# A nanobody against a Streptomyces winged helix protein

An aspartate stands out at this site, a negative charge on a helix set among leucines, valines and alanines. The target is a winged helix domain-containing protein from Streptomyces, possibly just one domain of it, and the binder is a 122-residue nanobody. Every structure here was computed, and all statements about binding rest on predictions for the interface, not on measurements.

Target sequence: MRARNTKRTLLARYRAAMDGQAVGRMVPSLPYIDGVPVDGGLRVRLTTARAVLEVGEDAVTLSAAGSTFVFAPAAEAVLRPLVDGRTVDLAALAGMAGLALEDVAGLVQELVAGQAATVGSLL

Starting nanobody: QVQLQESGGGSVQPGGSLTLSCAASGYTGRIKSMGWFRQAPGKENEGVAAIDTGDGSTTYADSVKGRFTISRDNAKDTVYLRMNSLKPEDTAIYYCASSLSRTFSRLSVIYWGQGTQVTVSS

Modelled complex:
Amino acid sequence: MRARNTKRTLLARYRAAMDGQAVGRMVPSLPYIDGVPVDGGLRVRLTTARAVLEVGEDAVTLSAAGSTFVFAPAAEAVLRPLVDGRTVDLAALAGMAGLALEDVAGLVQELVAGQAATVGSLL
Amino acid sequence: QVQLQESGGGSVQPGGSLTLSCAASGYTGRIKSMGWFRQAPGKENEGVAAIDTGDGSTTYADSVKGRFTISRDNAKDTVYLRMNSLKPEDTAIYYCASSLSRTFSRLSVIYWGQGTQVTVSS
């Protein structure tokens, strides 16, 4: 009995330590493997304060966290608040940009996959 | 730059079939996704189907699942949309589109065709 309780306690401490160490990068989660959910309450921020957004006529280019991302011009409205250092929920990004929540979640999913953004309900 | 040329649009009766084609030319090697949007009268532009040019995985709008099939000919940089069991609500201008991102959406698509009309008349 005590060996099983000790094992469960160690696992709980390990999970808490891993969650604490994920601050500022990515929050590890098993639903994470399936992508960013279409959930307006999910909050998003970039993993770096040194992102550069280049706006062109035909595309916008985000350079962040050692990666480069190319998006349509409409994506500027989603990316600019994040590049300015804000933590914003997906519904607010969709509302500010006049875009469907699913489309914003898809863009954020690409940033998370490239380790340029982190998501979570408690950010 | 990338150019996209659609073909295959036209008029059919309800229940009919059409196949749309989209040929990509130019600097196509960086394209990571290709697919189709449509714009029906009085409606917003919506994604219809997309295919990943790397692993061939596909996605579909719920309204077309089981009726439409997207496929790709890698040797020709061409995607196809086979549309079966067409309904009047499928009437729209269909646009080929492509992206340098695996995400296929209005936020990621940067190359557009000129569009081809599909009309399903009862």

Residues are numbered sequentially along each chain, with no antibody scheme. Both chains have a Leu107, and position 110 is glutamate in the target but isoleucine in the binder.

The starting design bound through its CDR3 loop. Binder Leu107 made a backbone-to-backbone hydrogen bond with target Ala72, and its side chain lay in a pocket formed by target Ala74, Ala75, Leu99, Asp103, Val104 and Leu107. Binder Ser101 and Thr103 hydrogen-bonded to target Glu110, while binder Leu100 rested on the strand residue Val70.

Each trial made one replacement in the current lead, meaning the best design up to that point, and was compared with it.

## Trial 1: Arg106→Lys

Binder Arg106→Lys left predicted affinity about the same. The arginine had only grazed target Ala72, Leu99 and Asp103, and the lysine only grazed Ala72. The pose shifted, and binder Ser105 lost its contact with Asp103. With the positive charge preserved and little contact at stake, the swap probably had little to disturb. The starting design remained the current lead.

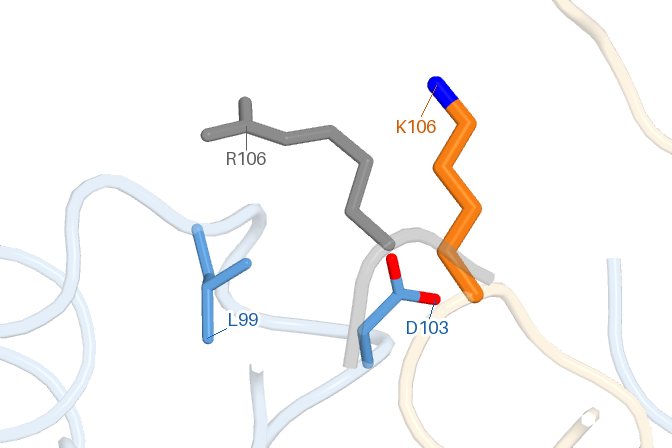
Binder Arg106→Lys near target Leu99 and Asp103, with the old side chain in gray, the new one in orange and target residues in blue. The close-ups each come from a single predicted structure, whose polar contacts are dashed; some don't hold up in repeat predictions, and the text doesn't count them.

## Trial 2: Ile110→Thr

Binder Ile110→Thr brought a large predicted loss. The isoleucine had packed against target Ala59 and Ala72, whereas the variant could not be placed reliably on the target. Threonine keeps the branched shape but is smaller and carries a hydroxyl, which likely suits these nonpolar neighbors poorly. Isoleucine was kept.

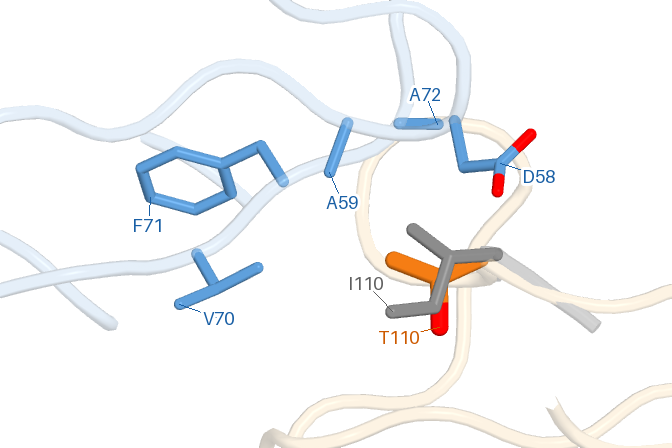
Binder Ile110→Thr with target Ala59, Val70, Phe71 and Ala72.

## Trial 3: Leu107→Val

With binder Leu107→Val, the design was predicted to bind about as well as before. Valine kept the backbone bond to target Ala72 and still touched Leu99, Asp103 and Leu107, but no longer reached Ala74, Ala75 or Val104. Elsewhere, binder Thr103 lost its hydrogen bond to Glu110, and Ser105 came away from Asp103. Filling the whole pocket was apparently not essential, though leucine stayed in the current lead.

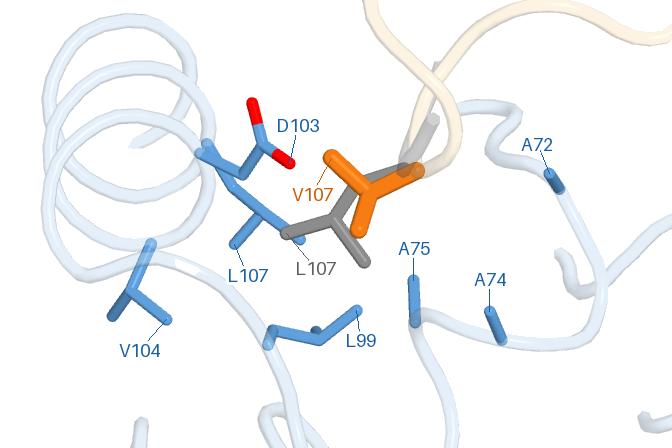
Binder Leu107→Val among target Ala72, Ala74, Ala75, Leu99, Asp103, Val104 and Leu107.

## Trial 4: Ser105→Asn

Predicted affinity increased with binder Ser105→Asn. Serine had simply rested against target Asp103. Asparagine kept that contact and added a hydrogen bond to the aspartate's backbone, plausibly because its amide reaches farther than a serine hydroxyl. The pose also shifted, and binder Arg106 formed a salt bridge with Asp103, so either new interaction may have contributed. This variant became the current lead.

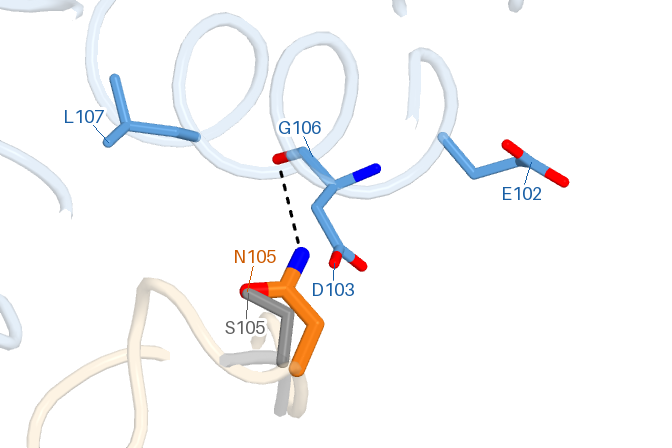
Binder Ser105→Asn beside target Glu102, Asp103, Gly106 and Leu107.

## Trial 5: Leu107→Tyr

Binder Leu107→Tyr was computed to be unfavorable. Tyrosine retained the backbone bond to target Ala72 and all of leucine's packing partners, and it also reached Val78. However, the nanobody adopted a different pose. The pocket may have accepted the bulky ring only at the cost of a poorer overall fit, and the replacement was dropped.

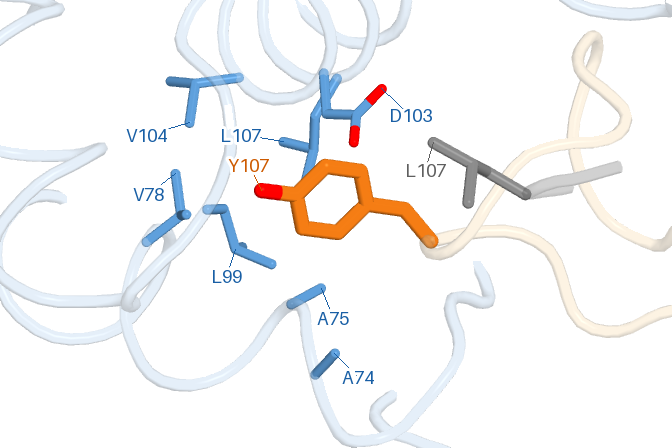
Binder Leu107→Tyr among target Ala74, Ala75, Val78, Leu99, Val104 and Leu107, with the old binder laid onto the new pose.

## Trial 6: Arg106→Thr

Binder Arg106→Thr was expected to reduce affinity. The salt bridge to target Asp103 gave way to a hydrogen bond from the short, neutral threonine. Since lysine had been tolerated earlier, a long, positively charged side chain seems to suit this acidic neighbor, although lysine was tried before the salt bridge appeared. Arginine was retained.

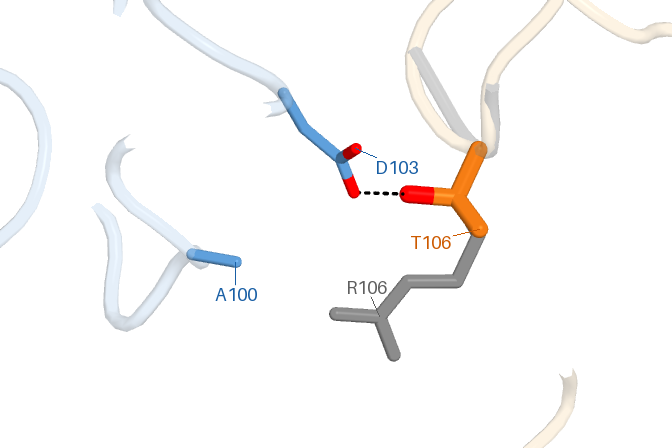
Binder Arg106→Thr near target Ala100 and Asp103.

## Trial 7: Ile110→Glu

Predicted affinity decreased sharply with binder Ile110→Glu. In the current lead, the isoleucine lay against target Phe71 and Ala72. With glutamate, no dependable binding arrangement emerged. Pressing a carboxylate against a nonpolar surface strips it of water without supplying a partner, which would fit the earlier result with threonine. The replacement was discarded.

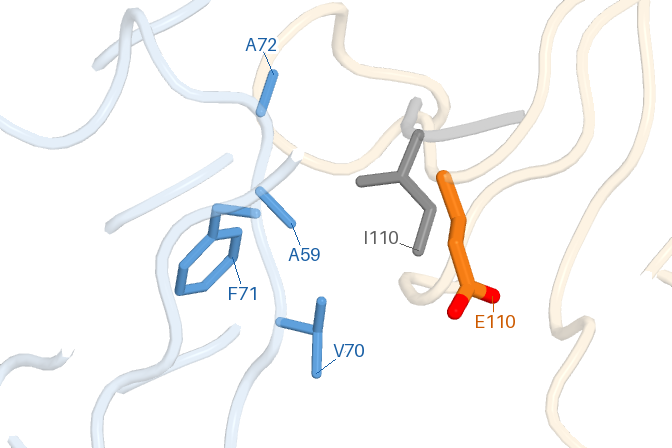
Binder Ile110→Glu laid onto the earlier design's pose, beside target Ala59, Val70, Phe71 and Ala72.

## Trial 8: Leu107→Ile

Binder Leu107→Ile was predicted to bind far worse. Leucine had combined pocket packing with the backbone bond to target Ala72, but its isomer left the pose uncertain. Branching next to the backbone cannot be the whole explanation, because valine shares that feature and had been tolerated. The contacts left the cause open, and leucine was kept.

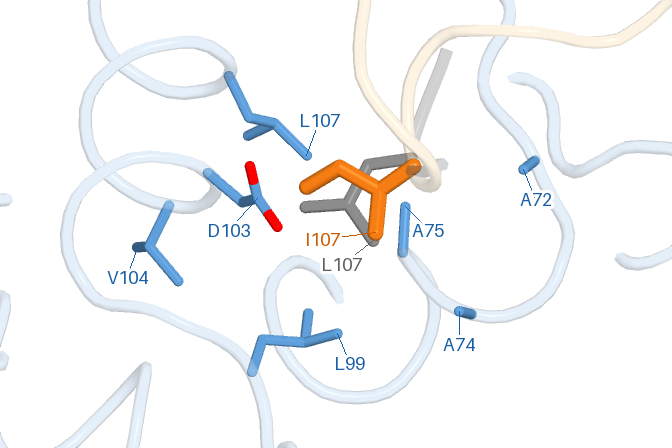
Binder Leu107→Ile with target Ala72, Ala74, Ala75, Leu99, Asp103, Val104 and Leu107.

## Trial 9: Leu107→Phe

A large predicted loss followed binder Leu107→Phe. Where leucine had settled among target Ala74, Ala75, Leu99 and their neighbors, phenylalanine yielded no trustworthy pose. Together with tyrosine, this suggested that the pocket accommodates aromatic rings poorly, though it did not explain why the smaller ring fared worse. The current lead was unchanged.

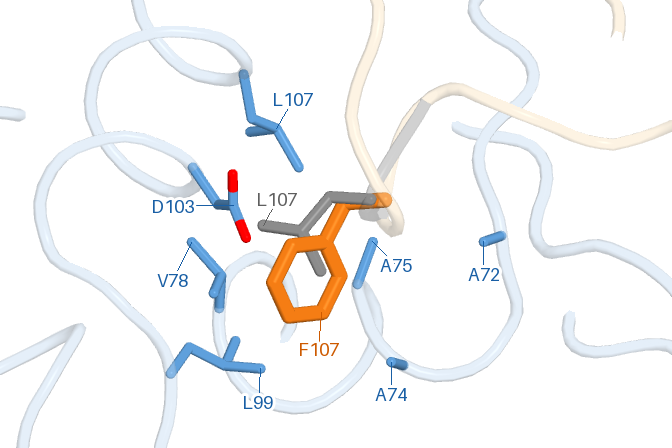
Binder Leu107→Phe laid onto the earlier design's pose, among target Ala74, Ala75, Val78, Leu99 and Leu107.

## Trial 10: Asn105→Phe

Binder Asn105→Phe was computed to be roughly neutral. Asparagine's contacts with target Asp103 disappeared, and the ring instead lay against target Phe71, Gly106, Leu107 and Glu110.

In the shifted pose, binder Lys32 hydrogen-bonded to the backbone of target Thr68, and binder Val109 met Val70 and Phe71. Meanwhile, binder Thr103 lost its packing and hydrogen bond with Gly106, and binder Leu107 lost touch with Val104. The new contacts appeared to offset the old ones, and asparagine stayed.

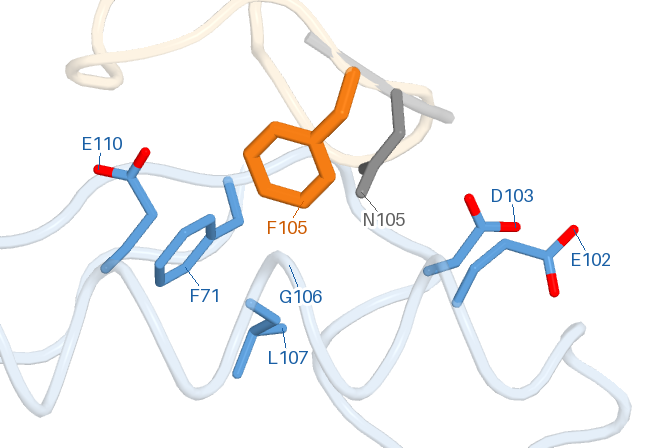
Binder Asn105→Phe with target Phe71, Asp103, Gly106, Leu107 and Glu110.

## Trial 11: Ile110→Met

Binder Ile110→Met lowered predicted affinity. Methionine kept the contact with target Phe71 and reached Ala59 and Val70, but gave up Ala72. The penalty was milder than with threonine or glutamate, consistent with a preference for nonpolar side chains. Isoleucine's compact, less flexible shape may fit this surface better, and it was retained.

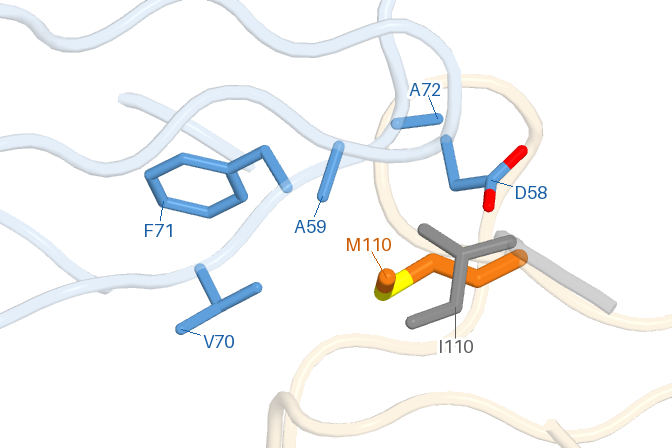
Binder Ile110→Met against target Ala59, Val70, Phe71 and Ala72.

## Trial 12: Ser101→Asn

Binder Ser101→Asn was expected to enhance affinity. Serine had touched and hydrogen-bonded to target Glu110. Asparagine still touched Glu110, but now hydrogen-bonded to the backbone of Val70 and packed against Phe71. The longer side chain thus linked the target's strand and helix, which probably seated the loop more firmly. The design carrying both Asn101 and Asn105 became the current lead.

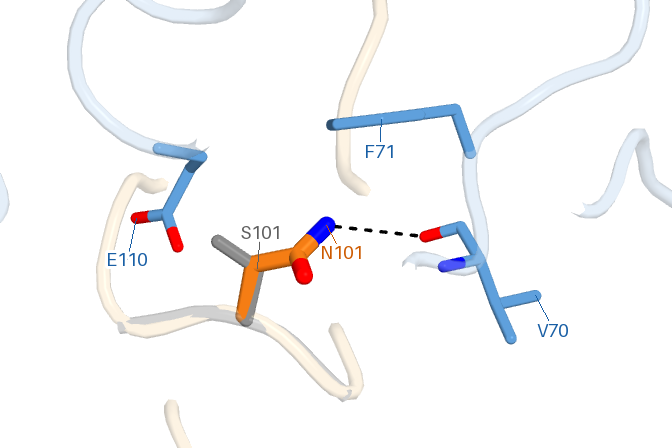
Binder Ser101→Asn with target Val70, Phe71 and Glu110, the old binder laid onto the new pose.

## Trial 13: Phe104→Leu

The design with binder Phe104→Leu was predicted to bind worse. Neither side chain made a steady contact with the target, yet the pose shifted. Binder Asn105 moved its packing and backbone hydrogen bond from target Asp103 to Gly106, binder Thr103 stopped packing against Gly106, and binder Arg106 gained packing against Asp103. The phenylalanine may help to shape CDR3 and position its neighbors. It was kept.

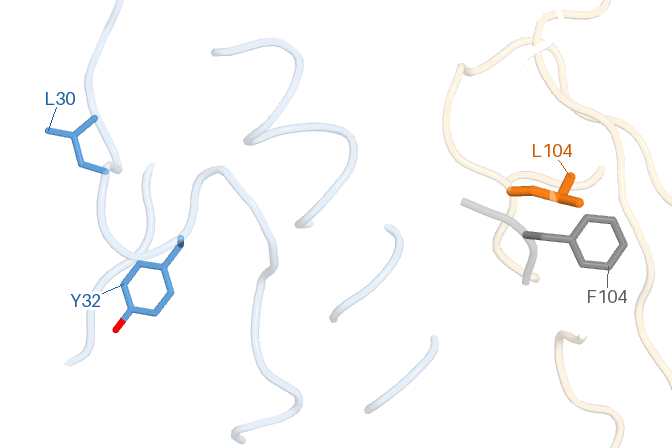
Binder Phe104→Leu, with target Leu30 and Tyr32 drawn.

## Trial 14: Leu107→Ile

Binder Leu107→Ile, now made alongside Asn101, was computed to be strongly unfavorable. This time a pose was obtained, though a shifted one. Isoleucine held the backbone bond to target Ala72 and touched Leu99, Asp103 and Leu107, while losing Ala74, Ala75 and Val104. Valine had shown the same pattern without a penalty in the starting design, so these missing contacts did not account for the result. Leucine remained.

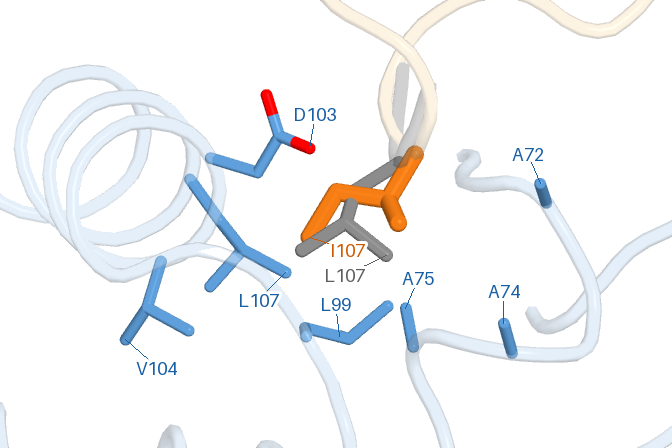
Binder Leu107→Ile among target Ala72, Ala74, Ala75, Leu99, Asp103, Val104 and Leu107.

## Trial 15: Leu107→Ala

Predicted affinity hardly changed with binder Leu107→Ala. The pose shifted, and of the pocket residues only target Leu107 still touched the side chain, but the backbone bond to Ala72 survived. Leaving space in this pocket evidently cost less than inserting an ill-fitting group. With no predicted gain, the replacement was not carried forward.

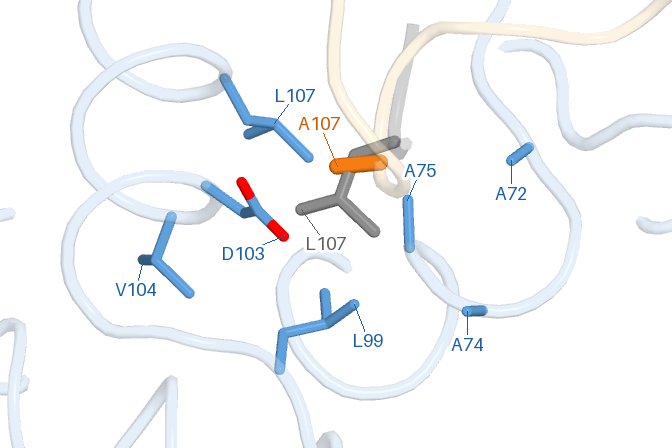
Binder Leu107→Ala with target Ala72, Ala74, Ala75, Leu99, Asp103, Val104 and Leu107.

## Trial 16: Ser57→Tyr

Binder Ser57→Tyr, in CDR2, was expected to have little effect on affinity. Serine had no lasting contact with the target. Tyrosine reached Arg2 and Arg4 at the target's N-terminus, and binder Thr59 picked up Met1. Aromatic rings often pack well against arginine, but chain ends tend to be mobile, which may be why these contacts added little. Serine stayed.

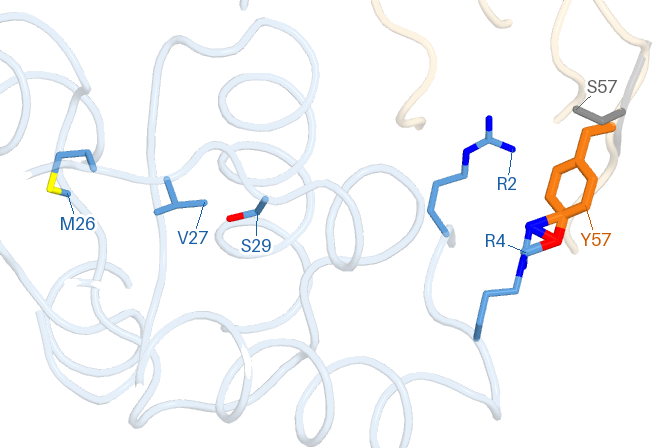
Binder Ser57→Tyr with target Arg2, Arg4, Met26, Val27 and Ser29.

## Trial 17: Ser57→Met

Binder Ser57→Met gave neither a predicted gain nor a predicted loss. Like serine, methionine found no consistent partner on the target, suggesting that this position lay outside the working interface. The current lead stood.

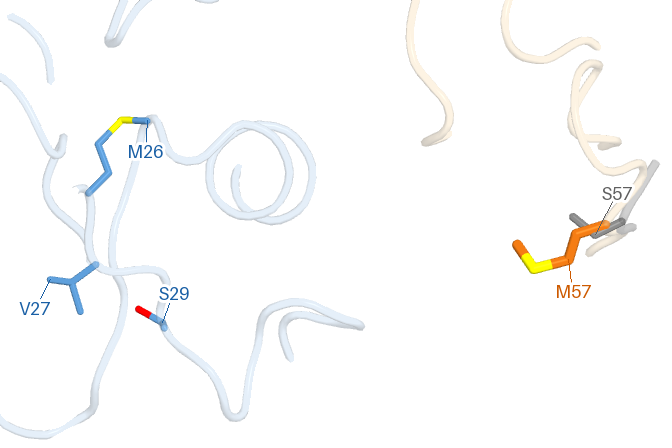
Binder Ser57→Met, with target Met26, Val27 and Ser29 drawn.

## The final design

The best design overall was the one from trial 12, carrying Ser101→Asn and Ser105→Asn. It was predicted to bind far better than the starting nanobody, with a confidently modelled interface.

Final nanobody: QVQLQESGGGSVQPGGSLTLSCAASGYTGRIKSMGWFRQAPGKENEGVAAIDTGDGSTTYADSVKGRFTISRDNAKDTVYLRMNSLKPEDTAIYYCASSLNRTFNRLSVIYWGQGTQVTVSS

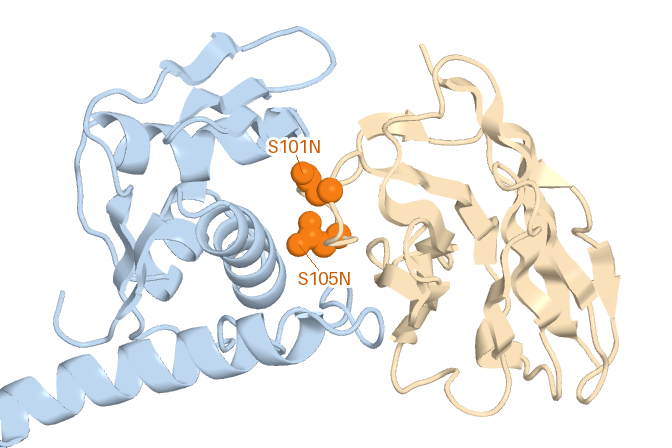
The whole final complex, with the target in pale blue, the binder in pale orange and the side chains that differ from the start as orange spheres.

## What this target wants from a binder

The predictions favored a CDR3 that combined hydrogen bonds to the target's backbone with nonpolar packing of the right shape. Asparagine suited binder positions 101 and 105, where it bonded to the backbones of target Val70 and Asp103, respectively. Phenylalanine was a comparable alternative at 105, through different contacts. Binder Arg102 and Thr103 held target Glu110 through their backbones, with Thr103 adding its side chain, and binder Leu100 covered Val70. Those positions were never varied, so their preferences remained untested.

At binder position 107, next to the backbone pairing with target Ala72, the predictions favored leucine and tolerated valine or alanine, but disfavored isoleucine and aromatic rings. Binder position 110 did best with isoleucine, which finally lay against target Val70 and Phe71. Methionine there was a predicted loss, and threonine or glutamate a large one.

The predictions also favored keeping binder Phe104, despite its lack of steady target contact, and a positive charge at binder position 106, although the salt bridge to Asp103 was not a steady feature of the final model. Larger side chains at binder position 57 offered no computed benefit. Across these trials, touching more of the target was not enough, and both predicted gains came with an amide that reached the target's backbone.